Mutating a nanobody against the chaperone NapD

The nanobody covers a helical face of NapD, the periplasmic nitrate reductase chaperone from Zhouia amylolytica, along with the loop and strand that follow it. This surface mixes charged side chains with small nonpolar patches and exposed backbone. All structures and binding effects here come from a prediction model, so they are plausible estimates and not measurements.

Target sequence: MPIISYLAHPYKGKKDNLVQEILRVKGCEVIPAQNEELLIVVTETSSKQEEEILKAKLDAIPSMKLLTMVSGFETPID

Starting nanobody: QVQLVESGGGLVQAGGSLRLSCAASGFTSSNYAVRWYRQAPGKEREWVAAIALNDDTTYYADSVKGRFTISRDNAKNTVYLQMNSLKPEDTAVYYCNVRVSSLFQPGEDYWGQGTQVTVSA

Predicted complex (target, then binder):
């Protein structure tokens, strides 16, 4: 199962909006950085295909300026 | 290859309406978002509205909620922004954006050339 960490950069003034939008997406945890316009997003999905769909949902959020992968690994399902 | 053409901009009196169109080619049934942004002189570009193409979820900036409506025509690969009750502060160049998602890369943005909307008092 893929577990991936991202850095999410909101547009200016949209950090709180971005946090709320990410929290509505299943499979996401969000950790806002204090005093910075930056969020850590951690995802866990059941497959690479599911992770691609999840990332596309995150990328669609209009307050999301940039979403970059920081680290990722897969655990064997079997 | 994604190509984007905006149309529908123009000059309108306050309280009037315009409908912007974003005609896109290269659209497929993949995980994309189509978004509208605007940039007024001397200001940063800001998002206005978005539609996620996988489930048609719509998003609006607070400044346009209740006045603007984003929609799409899947048969024509066209996204519309219906702008009602226009105000002088809506004056800006409006850009269509498509964000193409990929797993191991930042989302790739494609931008149109922009269409001018001018709202006079």
């Amino acid at each position: 199962m893929p577990i991936i960490s991202y850095l999410a950069h909101p547009y200016k003034g949209k950090k709180d909006n971005l946090v709320q939008e990410i929290l509505r997406v299943k499979g996401c945890e969000v950790i806002p950085a204090q005093n910075e316009e930056l969020l850590i997003v951690v995802t866990e999905t059941s497959s690479k295909q599911e992770e691609e769909i999840l990332k596309a949902k995150l990328d669609a959020i209009p307050s999301m300026k940039l979403l970059t992968m920081v680290s990722g690994f897969e655990t064997p399902i079997d | 290859q994604v190509q984007l053409v905006e149309s529908g901009g123009g000059l309108v009196q306050a309280g009037g309406s315009l409908r912007l169109s974003c005609a896109a080619s290269g659209f497929t049934s993949s995980n994309y978002a189509v978004r509208w942004y605007r940039q007024a002189p001397g200001k940063e570009r800001e998002w206005v509205a978005a539609i996620a193409l996988n489930d048609d979820t719509t998003y609006y900036a607070d400044s346009v909620k209740g006045r603007f409506t984003i929609s799409r025509d899947n048969a024509k690969n066209t996204v519309y922004l219906q702008m009602n009750s226009l105000k002088p502060e809506d004056t800006a160049v409006y850009y269509c954006n498509v964000r193409v998602s990929s797993l191991f890369q930042p989302g790739e943005d494609y931008w149109g050339q922009g269409t001018q909307v001018t709202v006079s008092a």

At the start, CDR3 lies along target residues K48 to D59 and reaches M64 to M69. CDR1 meets target A56 and A60, while CDR2 and the framework cover target P62. Mutations are always in the nanobody, and each step builds on the best design so far.

Step 1 changes P to Y at position 106 and G to W at position 107. The proline rests on target L66 and T68, and the glycine grazes target K55 and D59. Predicted binding is far weaker. The nanobody has no reliable placement, perhaps because the aromatic rings crowd this turn.

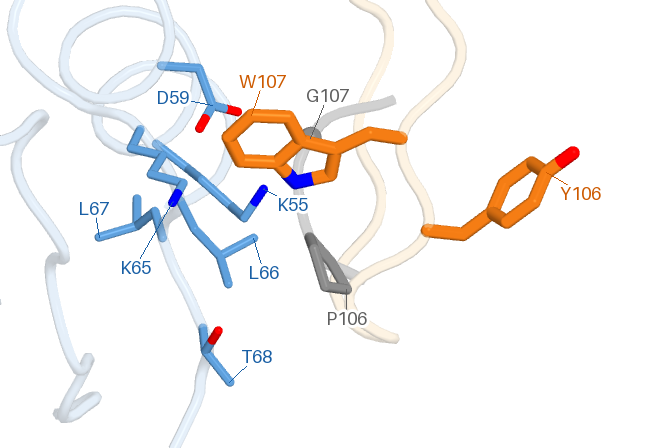
P to Y at position 106 and G to W at position 107 near target K55, D59, L66 and T68, with old side chains gray, new ones orange and target residues blue. Dashes in these pictures mark polar contacts in a single prediction; only those that persist from model to model count as bonds in the text.

Step 2 changes S to A at position 29, which has no lasting contact, and S to R at position 102, whose backbone hydrogen bonds to target K55. The pair is predicted to be deleterious. The modelled complex is too uncertain for contacts to explain why.

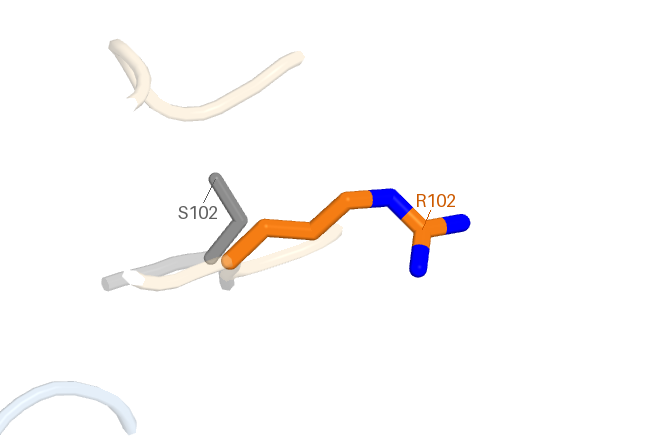
S to R at position 102, overlaid on the earlier pose, with no target residue near enough to draw.

Step 3 changes G to A at position 107, where glycine only brushes target K55 and D59. This is predicted to stabilize the complex, and it is kept. A107 now sits against target D59, although P106 loses target T68. A methyl group probably fills a small gap and restrains the loop without demanding much room.

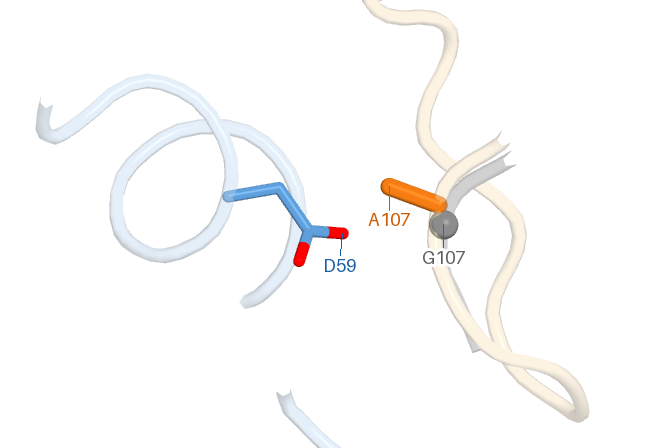
G to A at position 107 beside target D59.

Step 4 combines N to D at position 54, which skims target K57, with Y to H at position 59, which lies against target E21 and P62. Predicted binding weakens. D54 finds no steady partner, H59 only grazes target E21, and A33 loses target A60. The smaller ring may cover this edge less well, though either mutation could contribute.

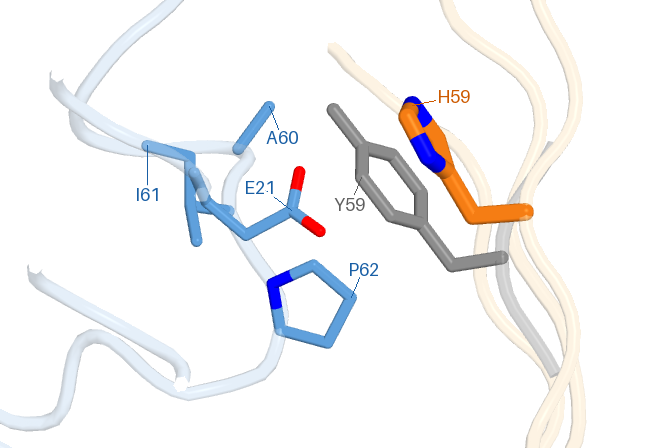
Y to H at position 59 near target E21, A60 and P62.

Step 5 changes A to L at position 50, at the fringe of target P62, and S to Y at position 101. That serine nestles against target A56 and D59 and hydrogen bonds to the aspartate. The mutations are predicted to destabilize the complex greatly. No dependable pose emerges, plausibly because tyrosine cannot fit where serine sits.

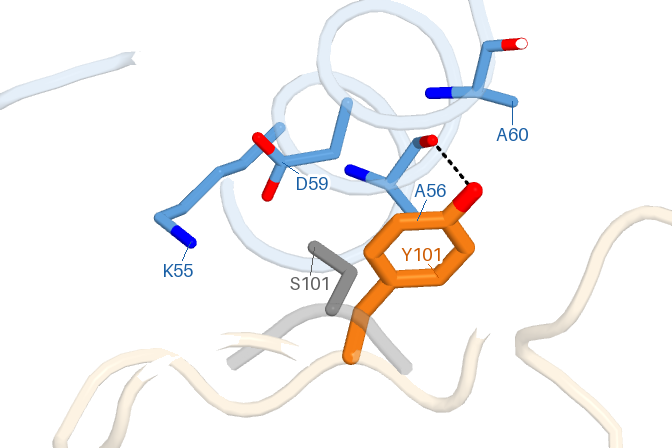
S to Y at position 101 near target K55, A56, D59 and A60.

Step 6 changes Y to K at position 59 and R to K at position 99. The tyrosine contacts target E21 and P62, while the arginine hydrogen bonds to the backbone of target D59, M64 and K65. Predicted binding is much weaker, with no trustworthy placement. Lysine keeps arginine's charge but probably cannot bridge the same backbone groups, and losing the tyrosine may add to the cost.

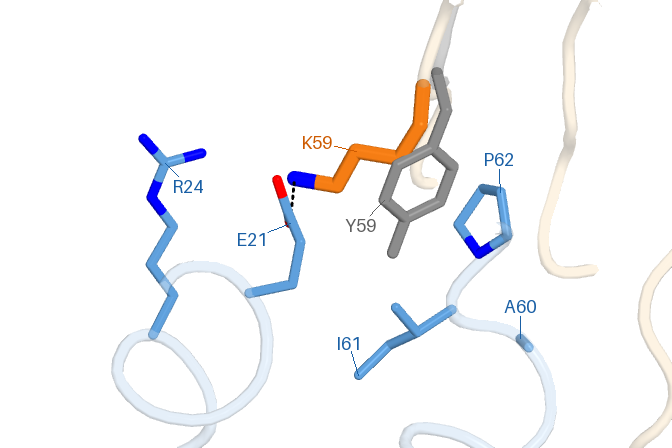
Y to K at position 59 near target E21, R24 and P62.

Step 7 pairs S to Q at position 101, against target A56 and D59, with P to W at position 106, on target L66. The result is predicted to be strongly deleterious. The pose is unresolved, but both replacements are larger, so crowding is a reasonable guess.

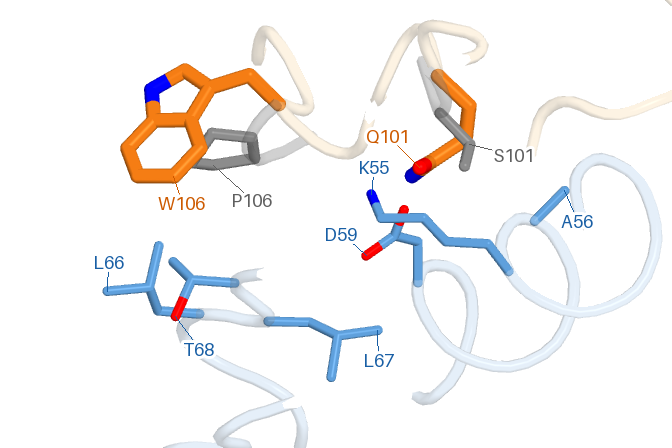
S to Q at position 101 and P to W at position 106, overlaid on the earlier pose near target A56, D59 and L66.

Step 8 changes R to H at position 99, which bonds to the target backbone at D59, M64 and K65, and S to W at position 102, whose backbone bonds to target K55. Together they are predicted to destabilize the complex. W102 keeps its bond, but H99 holds only target D59. Histidine seems too short to span the loop.

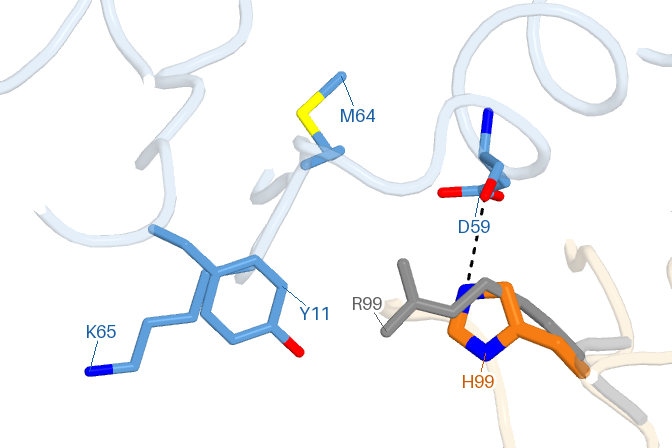
R to H at position 99 near target Y11, D59, M64 and K65.

Step 9 changes Y to N at position 59, on target E21 and P62, and L to M at position 103, on target K48, E51 and E52. Predicted binding is weaker. N59 scarcely reaches target P62 and M103 loses target K48, so reduced packing at either site could be responsible.

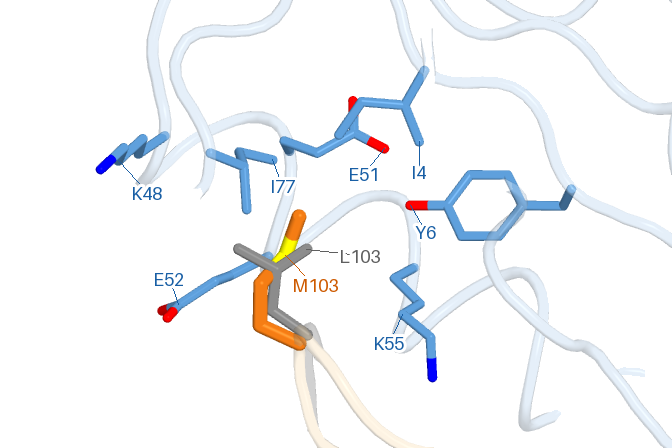
L to M at position 103 near target K48, E51 and E52.

Step 10 changes N to L at position 31, which contacts target A56, and A to N at position 52, which just reaches target A60. Predicted binding is stronger, and both carry forward. L31 covers target E52 as well as A56, and N52 settles against target A60, although Y59 loses target E21. Fuller coverage of the helix probably explains the gain.

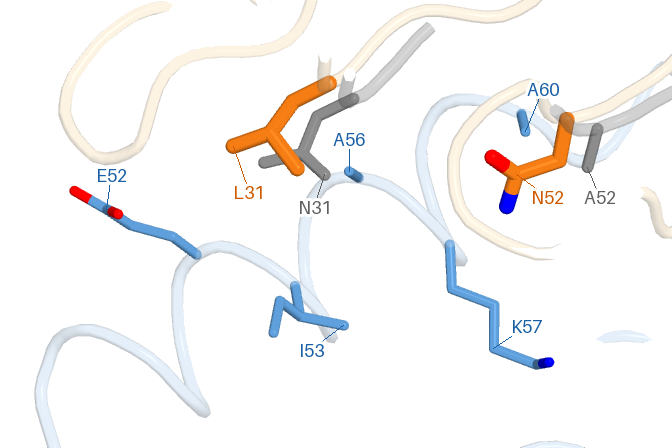
N to L at position 31 and A to N at position 52 near target E52, A56 and A60.

Step 11 changes only L to S at position 31, where leucine lies across target E52 and A56. This is predicted to be deleterious. Serine hardly reaches target A56, and the nanobody's D55 loses a salt bridge to target K57. The leucine's nonpolar bulk therefore appears useful here.

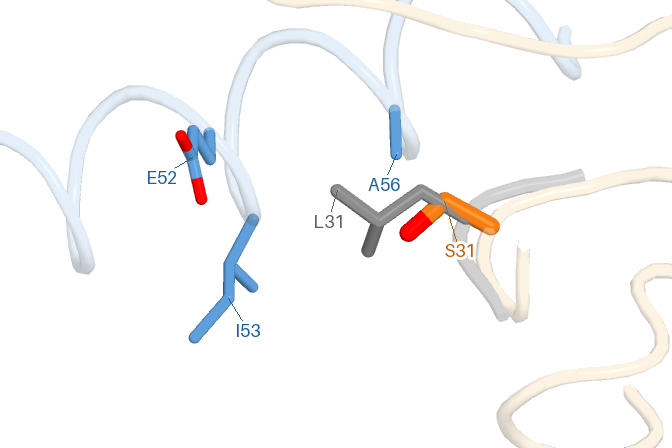
L to S at position 31 near target E52, I53 and A56.

Step 12 changes R to E at position 99 and A to D at position 107. Both old residues lean on target D59, and the arginine also bonds to the target backbone. Predicted binding drops sharply, leaving no credible pose. The new carboxylates likely repel target D59, and glutamate cannot donate arginine's hydrogen bonds.

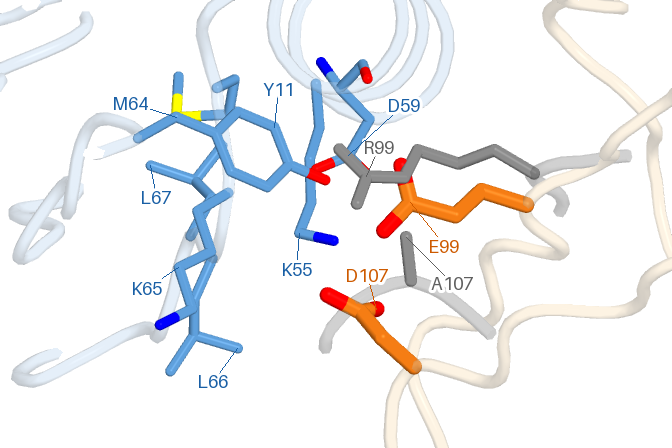
R to E at position 99 and A to D at position 107, overlaid on the earlier pose near target D59, M64 and K65.

Step 13 changes D to R at position 55, which forms the salt bridge with target K57, and T to D at position 57, which brushes the same lysine. The pair is predicted to destabilize the complex severely. Neither new residue holds a contact, and N52 loses target A60. Placing a positive charge beside the lysine is a likely cause.

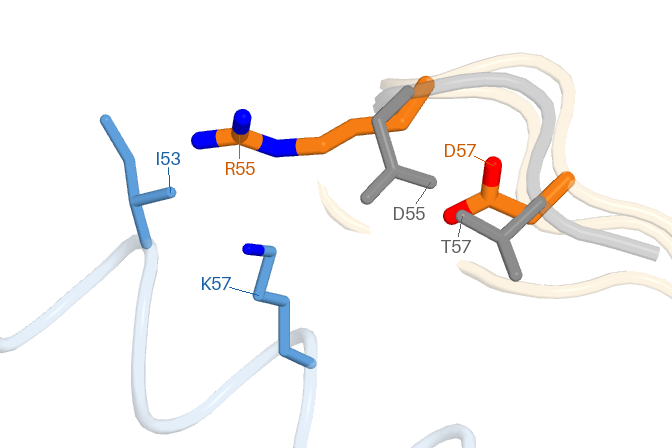
D to R at position 55 and T to D at position 57 near target I53 and K57.

Step 14 changes S to L at position 102, bonded through its backbone to target K55, and F to Y at position 104, on target M69. The combination is predicted to be beneficial, and both are kept. The old contacts persist, Y104 adds target I4, and S101 gains a hydrogen bond to the backbone of target A56. CDR3 may sit more snugly, though neither mutation can be credited alone.

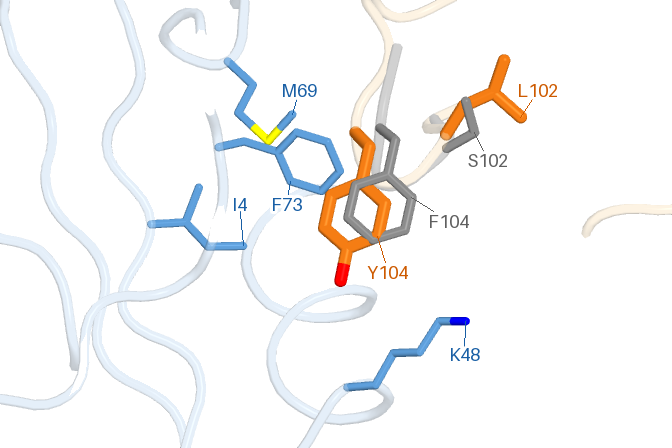
S to L at position 102 and F to Y at position 104, with target I4, K48, M69 and F73.

Step 15 changes D to Y at position 55, now only in light contact with target K57, and L to M at position 103, on target K48, E51 and E52. Predicted binding is far weaker. Y55 gains packing against target I53 and K57, while M103 again loses target K48. Losing the negative charge or the leucine's shape may matter, but the contacts do not explain so large a drop.

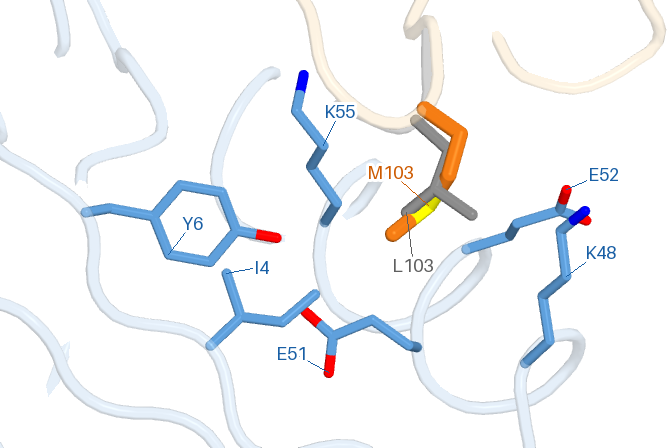
L to M at position 103 near target K48, E51, E52 and K55.

Step 16 changes L to N at position 31, on target E52 and A56, and L to S at position 102, whose backbone bonds to target K55. These reversions are predicted to destabilize the complex. N31 loses target E52 while S102 keeps its bond, which fits a packing role for L31 without isolating it.

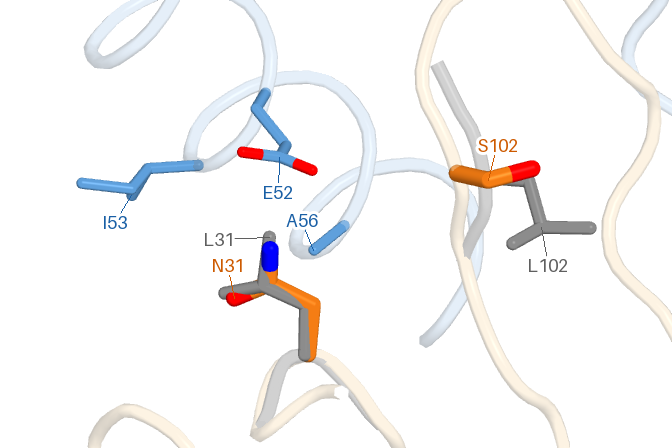
L to N at position 31 and L to S at position 102, with target E52, I53 and A56.

Step 17 starts from those same contacts and changes L to I at position 31 and L to R at position 102. Predicted binding is weaker. Both new residues keep the same partners, so the contacts offer no explanation.

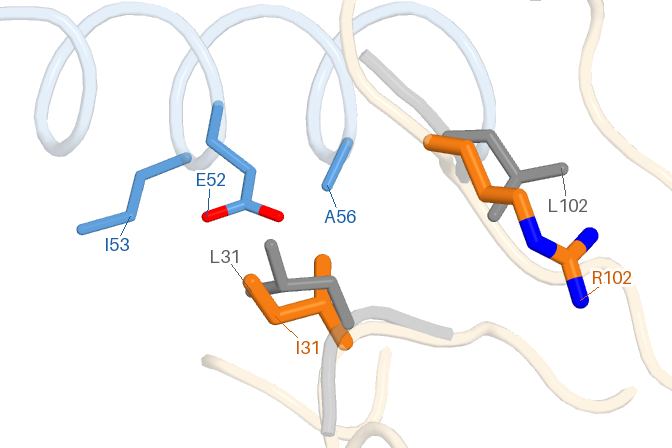
L to I at position 31 and L to R at position 102, with target E52, I53 and A56.

Step 18 changes Y to K at position 32 and L to I at position 53, neither of which touches NapD consistently. The pair is predicted to stabilize the complex and is kept. The new residues also lack steady contacts, so any effect is presumably indirect, perhaps through loop shape or overall charge.

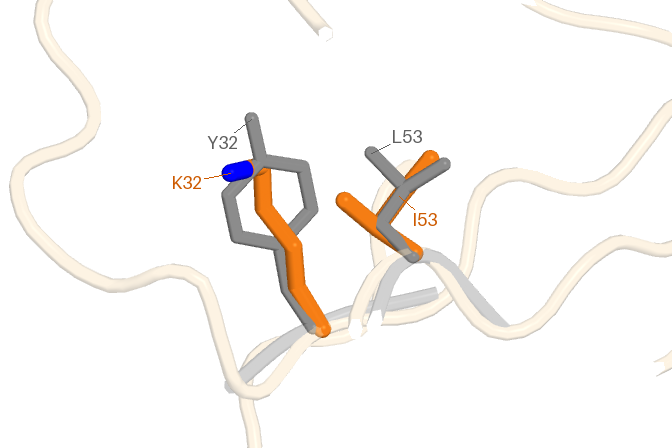
Y to K at position 32 and L to I at position 53, with no target residue near enough to draw.

Step 19 changes L to W at position 31, now on target E52, I53 and A56, and S to R at position 101, which hydrogen bonds to target A56 and D59. This is predicted to be highly deleterious. No reliable pose remains. Arginine could in principle pair with target D59, but these large side chains probably lack room against the helix.

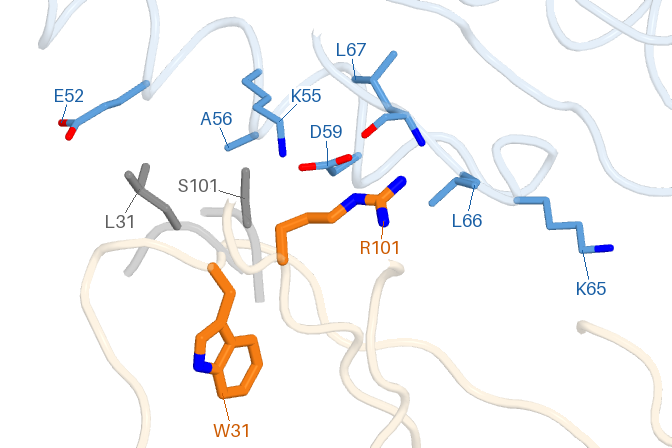
L to W at position 31 and S to R at position 101, overlaid on the earlier pose near target E52, A56 and D59.

The best design overall comes from step 18, with predicted binding far stronger than at the start and a confidently modelled interface. Its new residues are L31, K32, N52, I53, L102, Y104 and A107.

Final nanobody: QVQLVESGGGLVQAGGSLRLSCAASGFTSSLKAVRWYRQAPGKEREWVAAININDDTTYYADSVKGRFTISRDNAKNTVYLQMNSLKPEDTAVYYCNVRVSLLYQPAEDYWGQGTQVTVSA

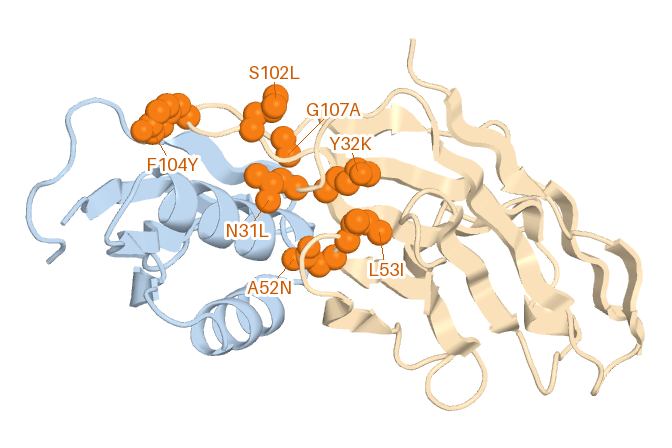
The whole final complex, with NapD pale blue, the nanobody pale orange and side chains that differ from the start as orange spheres.

The predictions favor a CDR3 fitted closely around target D59, with arginine at position 99 to bridge the target backbone, a small hydrogen bonding serine at 101 and alanine at 107. Nearby, L103 lies on the charged side chains of the target helix, Y104 meets target M69, P106 meets target L66, and the backbone at 102 and 105 holds target K55. Outside CDR3, they favor leucine at 31 over target E52, I53 and A56, with A33 and N52 on target A60, and W47 and Y59 on target P62.

The predictions disfavor bulky residues at 101, 106 and 107, acidic residues facing target D59, and replacements for D55, Y59, R99 or L103. These warnings come from paired mutations, so the blame on any one position remains an inference.